Researcher: The target is the cyanophage baseplate Pam3 plug gp18 domain-containing protein from Enterobacterales.

Target sequence: MQFNEIPLSPDNQQFRVLLGDTTYTLRIIWRDAAGWIMDVMDSGGAALLSGVPLLTGVNLLRQYPQLGIDGALVVATDKGAPDEPTKTNLGTYSHLIFVQE

Starting minibinder: MKEFYEELYKYLKEFEELAEDNEDAAFFYRILKKMFKEILKNIDDPEEKEYQLELLVVMFDNALKRIKKQ

Predicted structure:
Amino acid sequence: MQFNEIPLSPDNQQFRVLLGDTTYTLRIIWRDAAGWIMDVMDSGGAALLSGVPLLTGVNLLRQYPQLGIDGALVVATDKGAPDEPTKTNLGTYSHLIFVQE
Amino acid sequence: MKEFYEELYKYLKEFEELAEDNEDAAFFYRILKKMFKEILKNIDDPEEKEYQLELLVVMFDNALKRIKKQ
Repeated sequence: MQFNEIPLSPDNQQFRVLLGDTTYTLRIIWRDAAGWIMDVMDSGGAALLSGVPLLTGVNLLRQYPQLGIDGALVVATDKGAPDEPTKTNLGTYSHLIFVQE
Repeated sequence: MKEFYEELYKYLKEFEELAEDNEDAAFFYRILKKMFKEILKNIDDPEEKEYQLELLVVMFDNALKRIKKQ
């Protein structure tokens, strides 16, 4: 079991990432009322998972075991920072972490 | 570094109790047990070890707060 931090910035972004043995495309977009929202696509751009808010204290993939992603995505925020990622602190005082079994 | 150990031992006890009745707590308890051991065993660089221990602490701070709101 290991942590792999997925580097983020406080920008709308889309990038490829290796999660376990498979490369996915993550898209992370700020939505005013909802906060930071994550979409997961396969390497060909087909949507696998859409509209997942970046929230602490949960496995973001918990309800999607059918995707076959061998691990968990977890958000953490630094001590003294707000309990959820803010528009401006994503990647610096809030972190997206892949936990691989 | 010593304060991270004290907090993580506290979380081990607390999440062990919570895991009986809460699926999120059970998930985080399993992570805590394995990752704490893995960090201590496999990371030799003191700065990297401290980074990983701190990340583990904040993850469990976040998780406990969410579980207590439920």

Modeller: All structures and binding changes here are computed predictions, with no measurement to confirm them.

Researcher: What does p.Ala63Tyr do in the binder's third helix?

Modeller: Predicted affinity falls sharply. Alanine just grazes target Gly57. Tyrosine presses against it, while binder Lys34 and Met35 lose contact with the target's N-terminus. The bulky ring may be wedging the binder out of position.

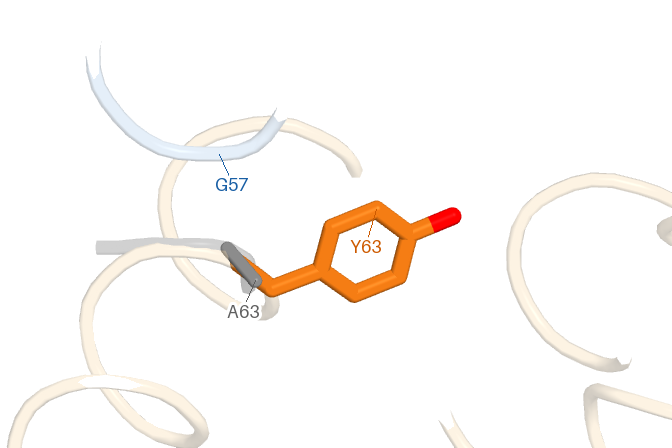
p.Ala63Tyr beside target Gly57, with the old side chain gray, the new one orange and the target blue. Here and below, any dashes link polar atoms that lie close in one sampled model; only those that persist from model to model count as bonds in the text.

Researcher: And p.Glu7Gln in helix 1 with p.Lys65Tyr in helix 3?

Modeller: Predicted binding is reduced. Glu7 forms a salt bridge with target Lys79, as Lys65 does with target Asp83. Gln7 has no lasting contact, and Tyr65 merely rests on Asp83. Lost charge pairing is a likely cause, though neither substitution is isolated.

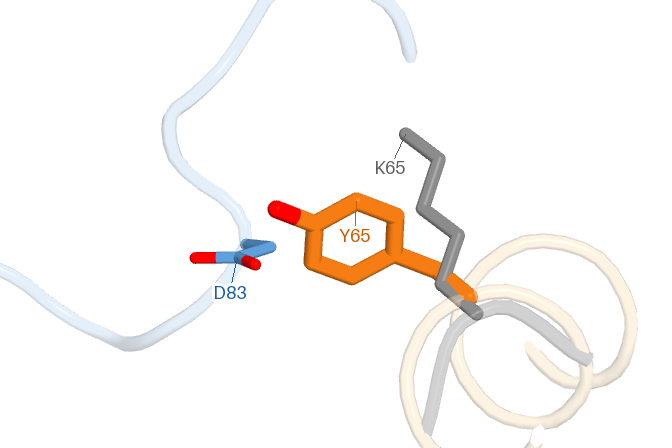
p.Lys65Tyr with target Asp83.

Researcher: What about p.Arg66Tyr, near the end of helix 3?

Modeller: Predicted affinity decreases. Arginine lies against target Thr56 and Gly57, hydrogen-bonds to the Thr56 backbone and pairs with target Glu84. Tyrosine covers target Gly57 and Val58 without those polar links, and binder Lys65 loses its salt bridge too. New packing along helix 2 apparently cannot compensate.

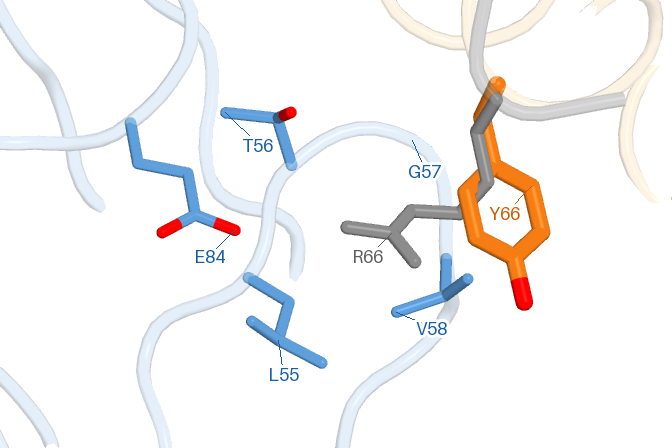
p.Arg66Tyr with target Thr56, Gly57, Val58 and Glu84.

Researcher: How do p.Phe28Gln and p.Lys34Arg fare in helix 2?

Modeller: They are predicted to destabilize the complex greatly. In the baseline, Phe28 covers target Gly57, Val58 and Val74, and Lys34 touches target Met1. The candidate cannot be placed reliably, so its contacts are unknown. A polar amide facing that nonpolar patch is one plausible cause.

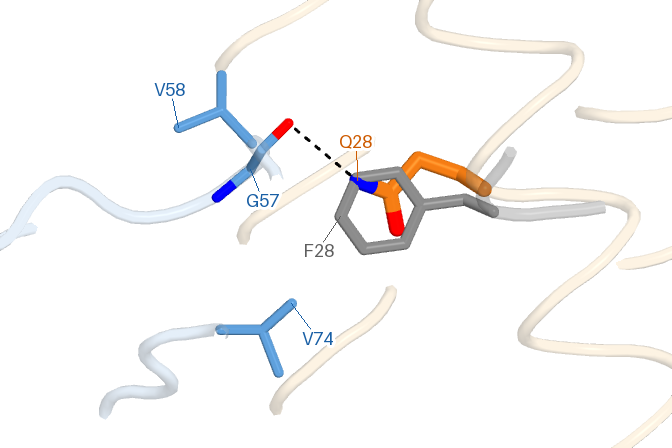
p.Phe28Gln with target Gly57, Val58 and Val74.

Researcher: And the neighbouring p.Phe27Gln?

Modeller: It is inferior by the score. Phenylalanine lies across target Asn59, Ala72 and Val74, whereas glutamine only brushes target Asn59 and Arg62. Binder Arg30 also loses its salt bridge to target Glu101. The ring's broad face seems useful here.

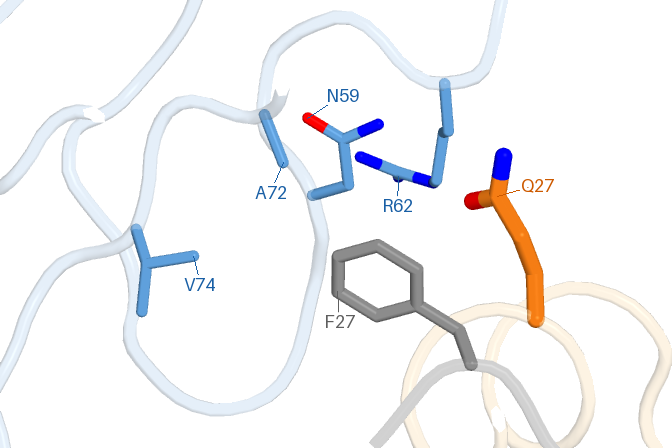
p.Phe27Gln with target Asn59, Arg62, Ala72 and Val74.

Researcher: What happens with p.Asp24Ile in helix 2 plus p.Arg66Ile?

Modeller: Predicted affinity falls steeply, and no dependable bound arrangement emerges. Isoleucine can reproduce neither Asp24's salt bridge to target Arg62 nor Arg66's polar links to target Thr56 and Glu84. Either loss could contribute.

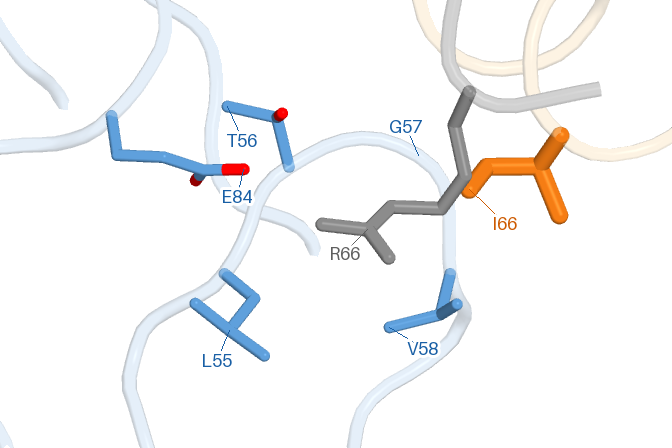
p.Arg66Ile with target Thr56, Gly57 and Glu84.

Researcher: What does p.Met59Phe do, midway along helix 3?

Modeller: Predicted binding is greatly reduced. Methionine fits among target Phe3, Val74 and Ile97, but with phenylalanine the binder's placement is uncertain. Both are hydrophobic, so shape probably matters: a rigid ring may not fit where a flexible chain does.

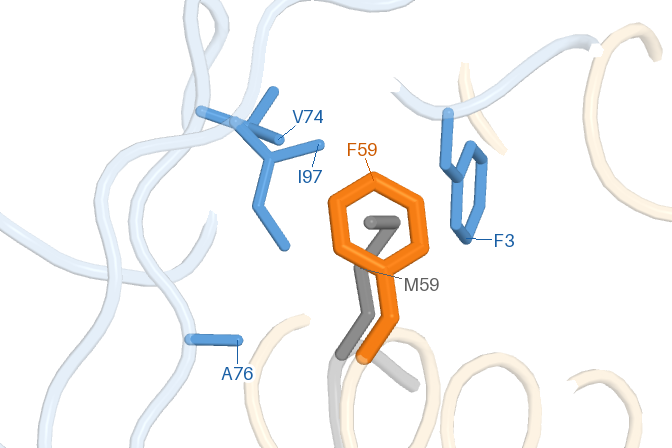
p.Met59Phe with target Phe3, Val74, Ala76 and Ile97.

Researcher: And p.Asp61Ala in the same helix?

Modeller: Predicted affinity decreases. Aspartate only skims target Lys79, and alanine makes no persistent contact. A weak charge attraction may be lost, but the contacts explain little.

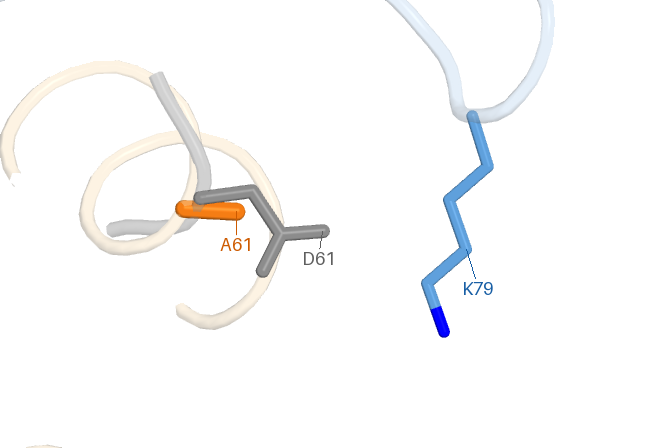
p.Asp61Ala with target Lys79.

Researcher: How about p.Phe27Arg, p.Lys65Met and p.Arg66Gln together?

Modeller: That candidate is far inferior by the score and has no trustworthy bound model. It removes the ring against target Asn59 and the positive charges facing target Asp83 and Glu84. Their individual costs cannot be separated.

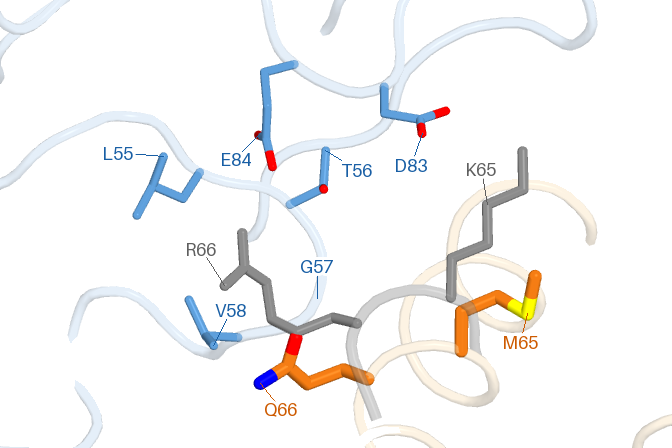
p.Arg66Gln and p.Lys65Met with target Thr56, Gly57, Asp83 and Glu84.

Researcher: What does p.Phe28Leu do alone?

Modeller: Predicted affinity decreases greatly, and the binding geometry becomes uncertain. Leucine is still hydrophobic, which suggests that target Gly57, Val58 and Val74 need the larger, flat ring. Glycine leaves backbone exposed for such a ring to lie on.

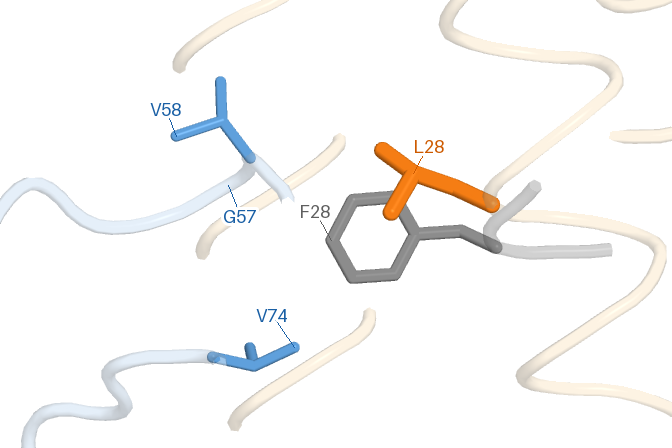
p.Phe28Leu with target Gly57, Val58 and Val74.

Researcher: And p.Phe27His?

Modeller: Predicted binding is essentially unchanged, so the starting design remains the baseline. Histidine gives up target Ala72 and Val74, but hydrogen-bonds to target Asn59 and leans on it and target Arg62. Given glutamine's result, an aromatic ring seems to matter more here than hydrophobicity.

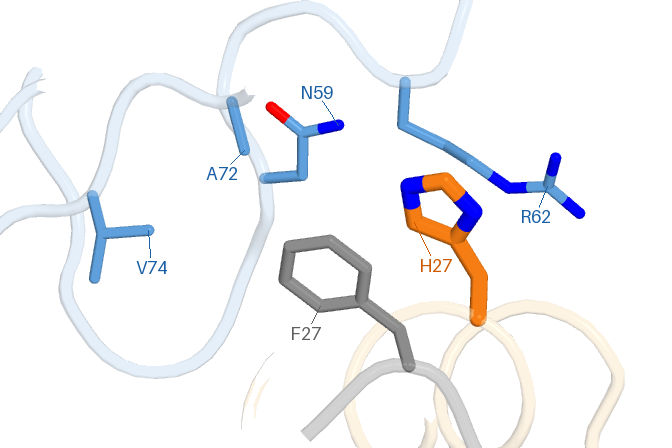
p.Phe27His with target Asn59, Arg62, Ala72 and Val74.

Researcher: What about p.Phe27Val and p.Glu38Asn in helix 2, with p.Asn62Asp in helix 3?

Modeller: Predicted binding is sharply reduced, with no reliable placement. The ring at 27 goes, as does Glu38, which scarcely reaches target Met1. Asn62 hydrogen-bonds to target Thr77, and aspartate swaps its donor group for a charge. That may be costly, but no single substitution can be blamed.

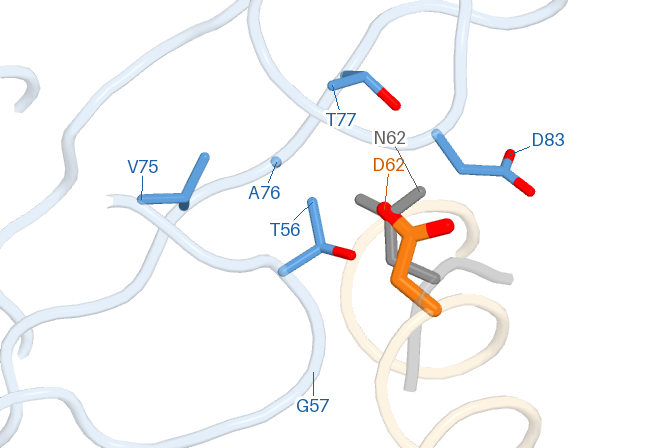
p.Asn62Asp with target Thr56, Ala76, Thr77 and Asp83.

Researcher: And p.Asn62Thr alone?

Modeller: Predicted affinity rises, and this becomes the baseline. Threonine loses the hydrogen bond to target Thr77's side chain but keeps the one to its backbone, and touches target Ala76 as well as Thr56. Binder Val58 gains contact with target Ala76, and binder Asp61 with target Lys79. Snugger packing around the short, branched side chain plausibly outweighs the loss of binder Arg66's salt bridge.

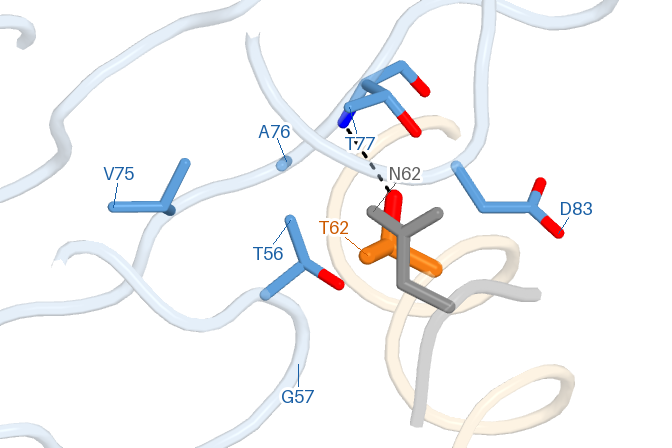
p.Asn62Thr with target Thr56, Ala76 and Thr77.

Researcher: What do p.Leu55Arg and p.Leu56Ile do in helix 3?

Modeller: The pair is predicted to destabilize the complex. Binder Leu55 sits against target Phe3, His95 and Ile97, while arginine only grazes target Glu5 and His95. Ile56 loses leucine's contact with target Phe3. Thinner hydrophobic packing probably outweighs new polar contacts elsewhere.

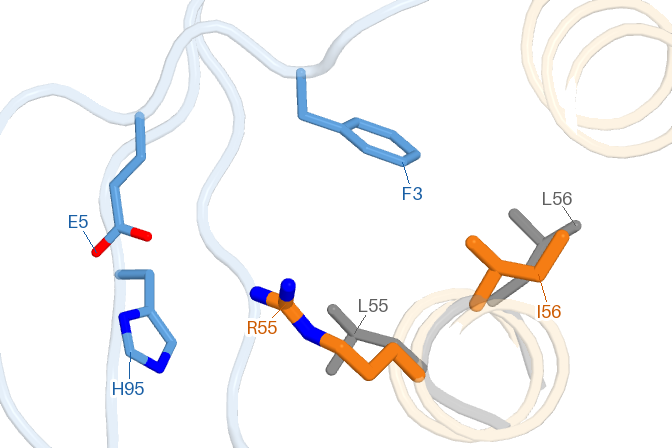
p.Leu55Arg and p.Leu56Ile with target Phe3, Glu5 and His95, the old binder overlaid on the new pose.

Researcher: And p.Glu23Tyr in helix 2?

Modeller: Predicted affinity stays about level, and the baseline stands. A salt bridge with target Arg62 gives way to a ring lying against that arginine, apparently an even trade.

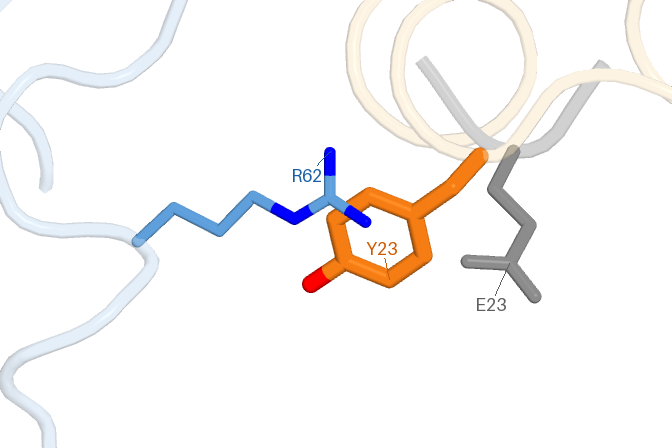
p.Glu23Tyr with target Arg62.

Researcher: How does p.Met59Leu with p.Lys65Arg fare?

Modeller: Predicted affinity falls. Leucine keeps target Val74 and Ile97 but loses Val99, and binder Val58 leaves target Ala76 and Thr77. Arg65 retains the salt bridge to target Asp83 and adds hydrogen bonds to Thr77. Lost packing may dominate, though either substitution could cause it.

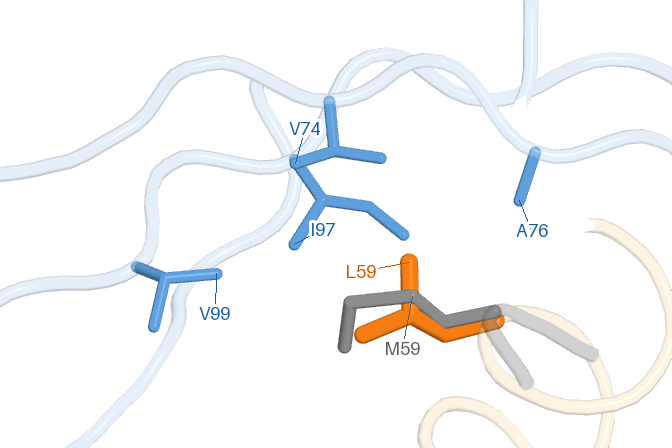
p.Met59Leu with target Val74, Ala76, Ile97 and Val99.

Researcher: What about p.Leu8Ile in helix 1?

Modeller: Predicted binding is improved, and the substitution is kept. Neither side chain touches the target consistently. Elsewhere, binder Glu38 gains target Met1, while binder Met35 and Leu56 lose target Gln2 and Phe3 respectively. These shifts do not explain the gain.

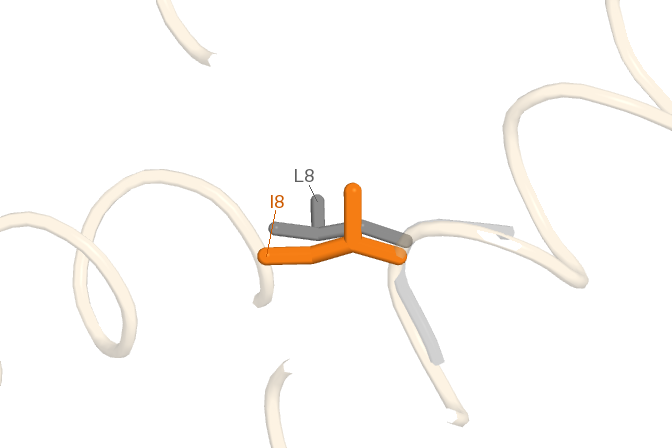
p.Leu8Ile, with no target residue near enough to draw.

Researcher: And p.Met35Asn in helix 2 with p.Val58Ile in helix 3?

Modeller: Predicted affinity increases, so both join the baseline. Asn35 keeps target Phe3 and trades target Met1 and Val99 for a hydrogen bond to the target's Gln100 backbone. The larger Ile58 keeps target Ala76 and reaches His95 instead of Thr77 and Asp78. Binder Lys34 switches from target Met1 to Glu101. Engaging the target's C-terminus may help, but neither substitution can take sole credit.

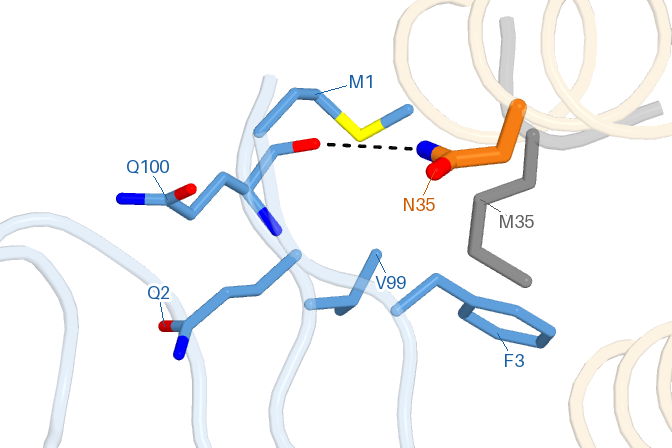
p.Met35Asn with target Met1, Phe3, Val99 and Gln100.

Researcher: What about p.Phe4Val in helix 1, with p.Gln52Leu and p.Phe60Asn in helix 3?

Modeller: This candidate is superior by the score, and all three are kept. Binder positions 4 and 60 have no lasting target contact before or after. Leu52, like glutamine, rests on target Phe3 and may suit that nonpolar ring better, though its effect is not isolated. Binder Asn35's hydrogen bond disappears, so it seems dispensable.

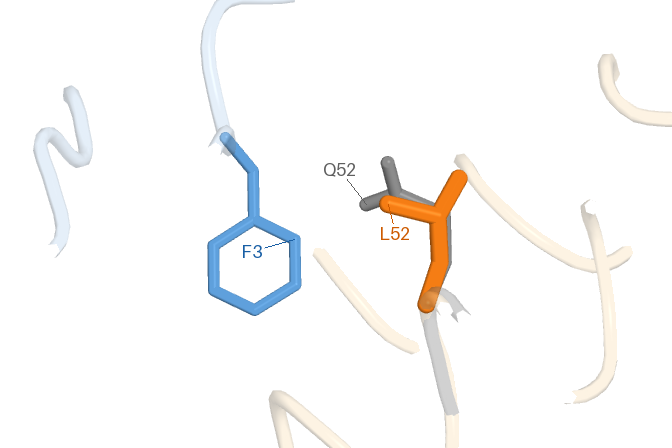
p.Gln52Leu with target Phe3.

Researcher: Which design is best overall?

Modeller: That last candidate, with greatly improved predicted binding over the start and a confidently modelled interface. It carries p.Phe4Val, p.Leu8Ile, p.Met35Asn, p.Gln52Leu, p.Val58Ile, p.Phe60Asn and p.Asn62Thr.

Final sequence: MKEVYEEIYKYLKEFEELAEDNEDAAFFYRILKKNFKEILKNIDDPEEKEYLLELLVIMNDTALKRIKKQ

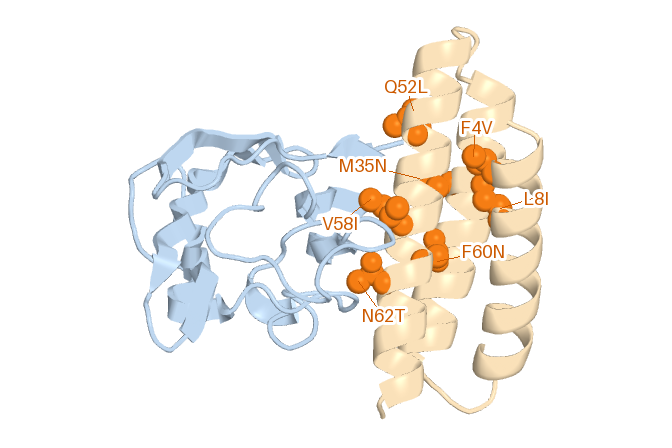
The final complex, with the target pale blue, the binder pale orange and side chains differing from the start as orange spheres.

Researcher: What does this target want from a binder?

Modeller: The predictions favor a closely fitted, largely hydrophobic face on helices 2 and 3. That means phenylalanine at 28 over target Gly57, Val58 and Val74, an aromatic ring at 27 beside target Asn59, flexible methionine at 59 against the target's strands, and leucines at 52, 55 and 56 around target Phe3. They favor a small residue at 63 and threonine at 62, bonded to the target's Thr77 backbone. Asn35 and Ile58 are supported as a pair.

Around that face, they favor arginine at 66 reaching the target's Thr56 backbone, and aspartate at 61 near target Lys79. Combined substitutions also suggest keeping binder Glu7, Asp24 and Lys65 opposite target Lys79, Arg62 and Asp83. The predictions argue against bulk at 63, a rigid ring at 59, losing the rings at 27 or 28, and trading central packing for extra polar contacts.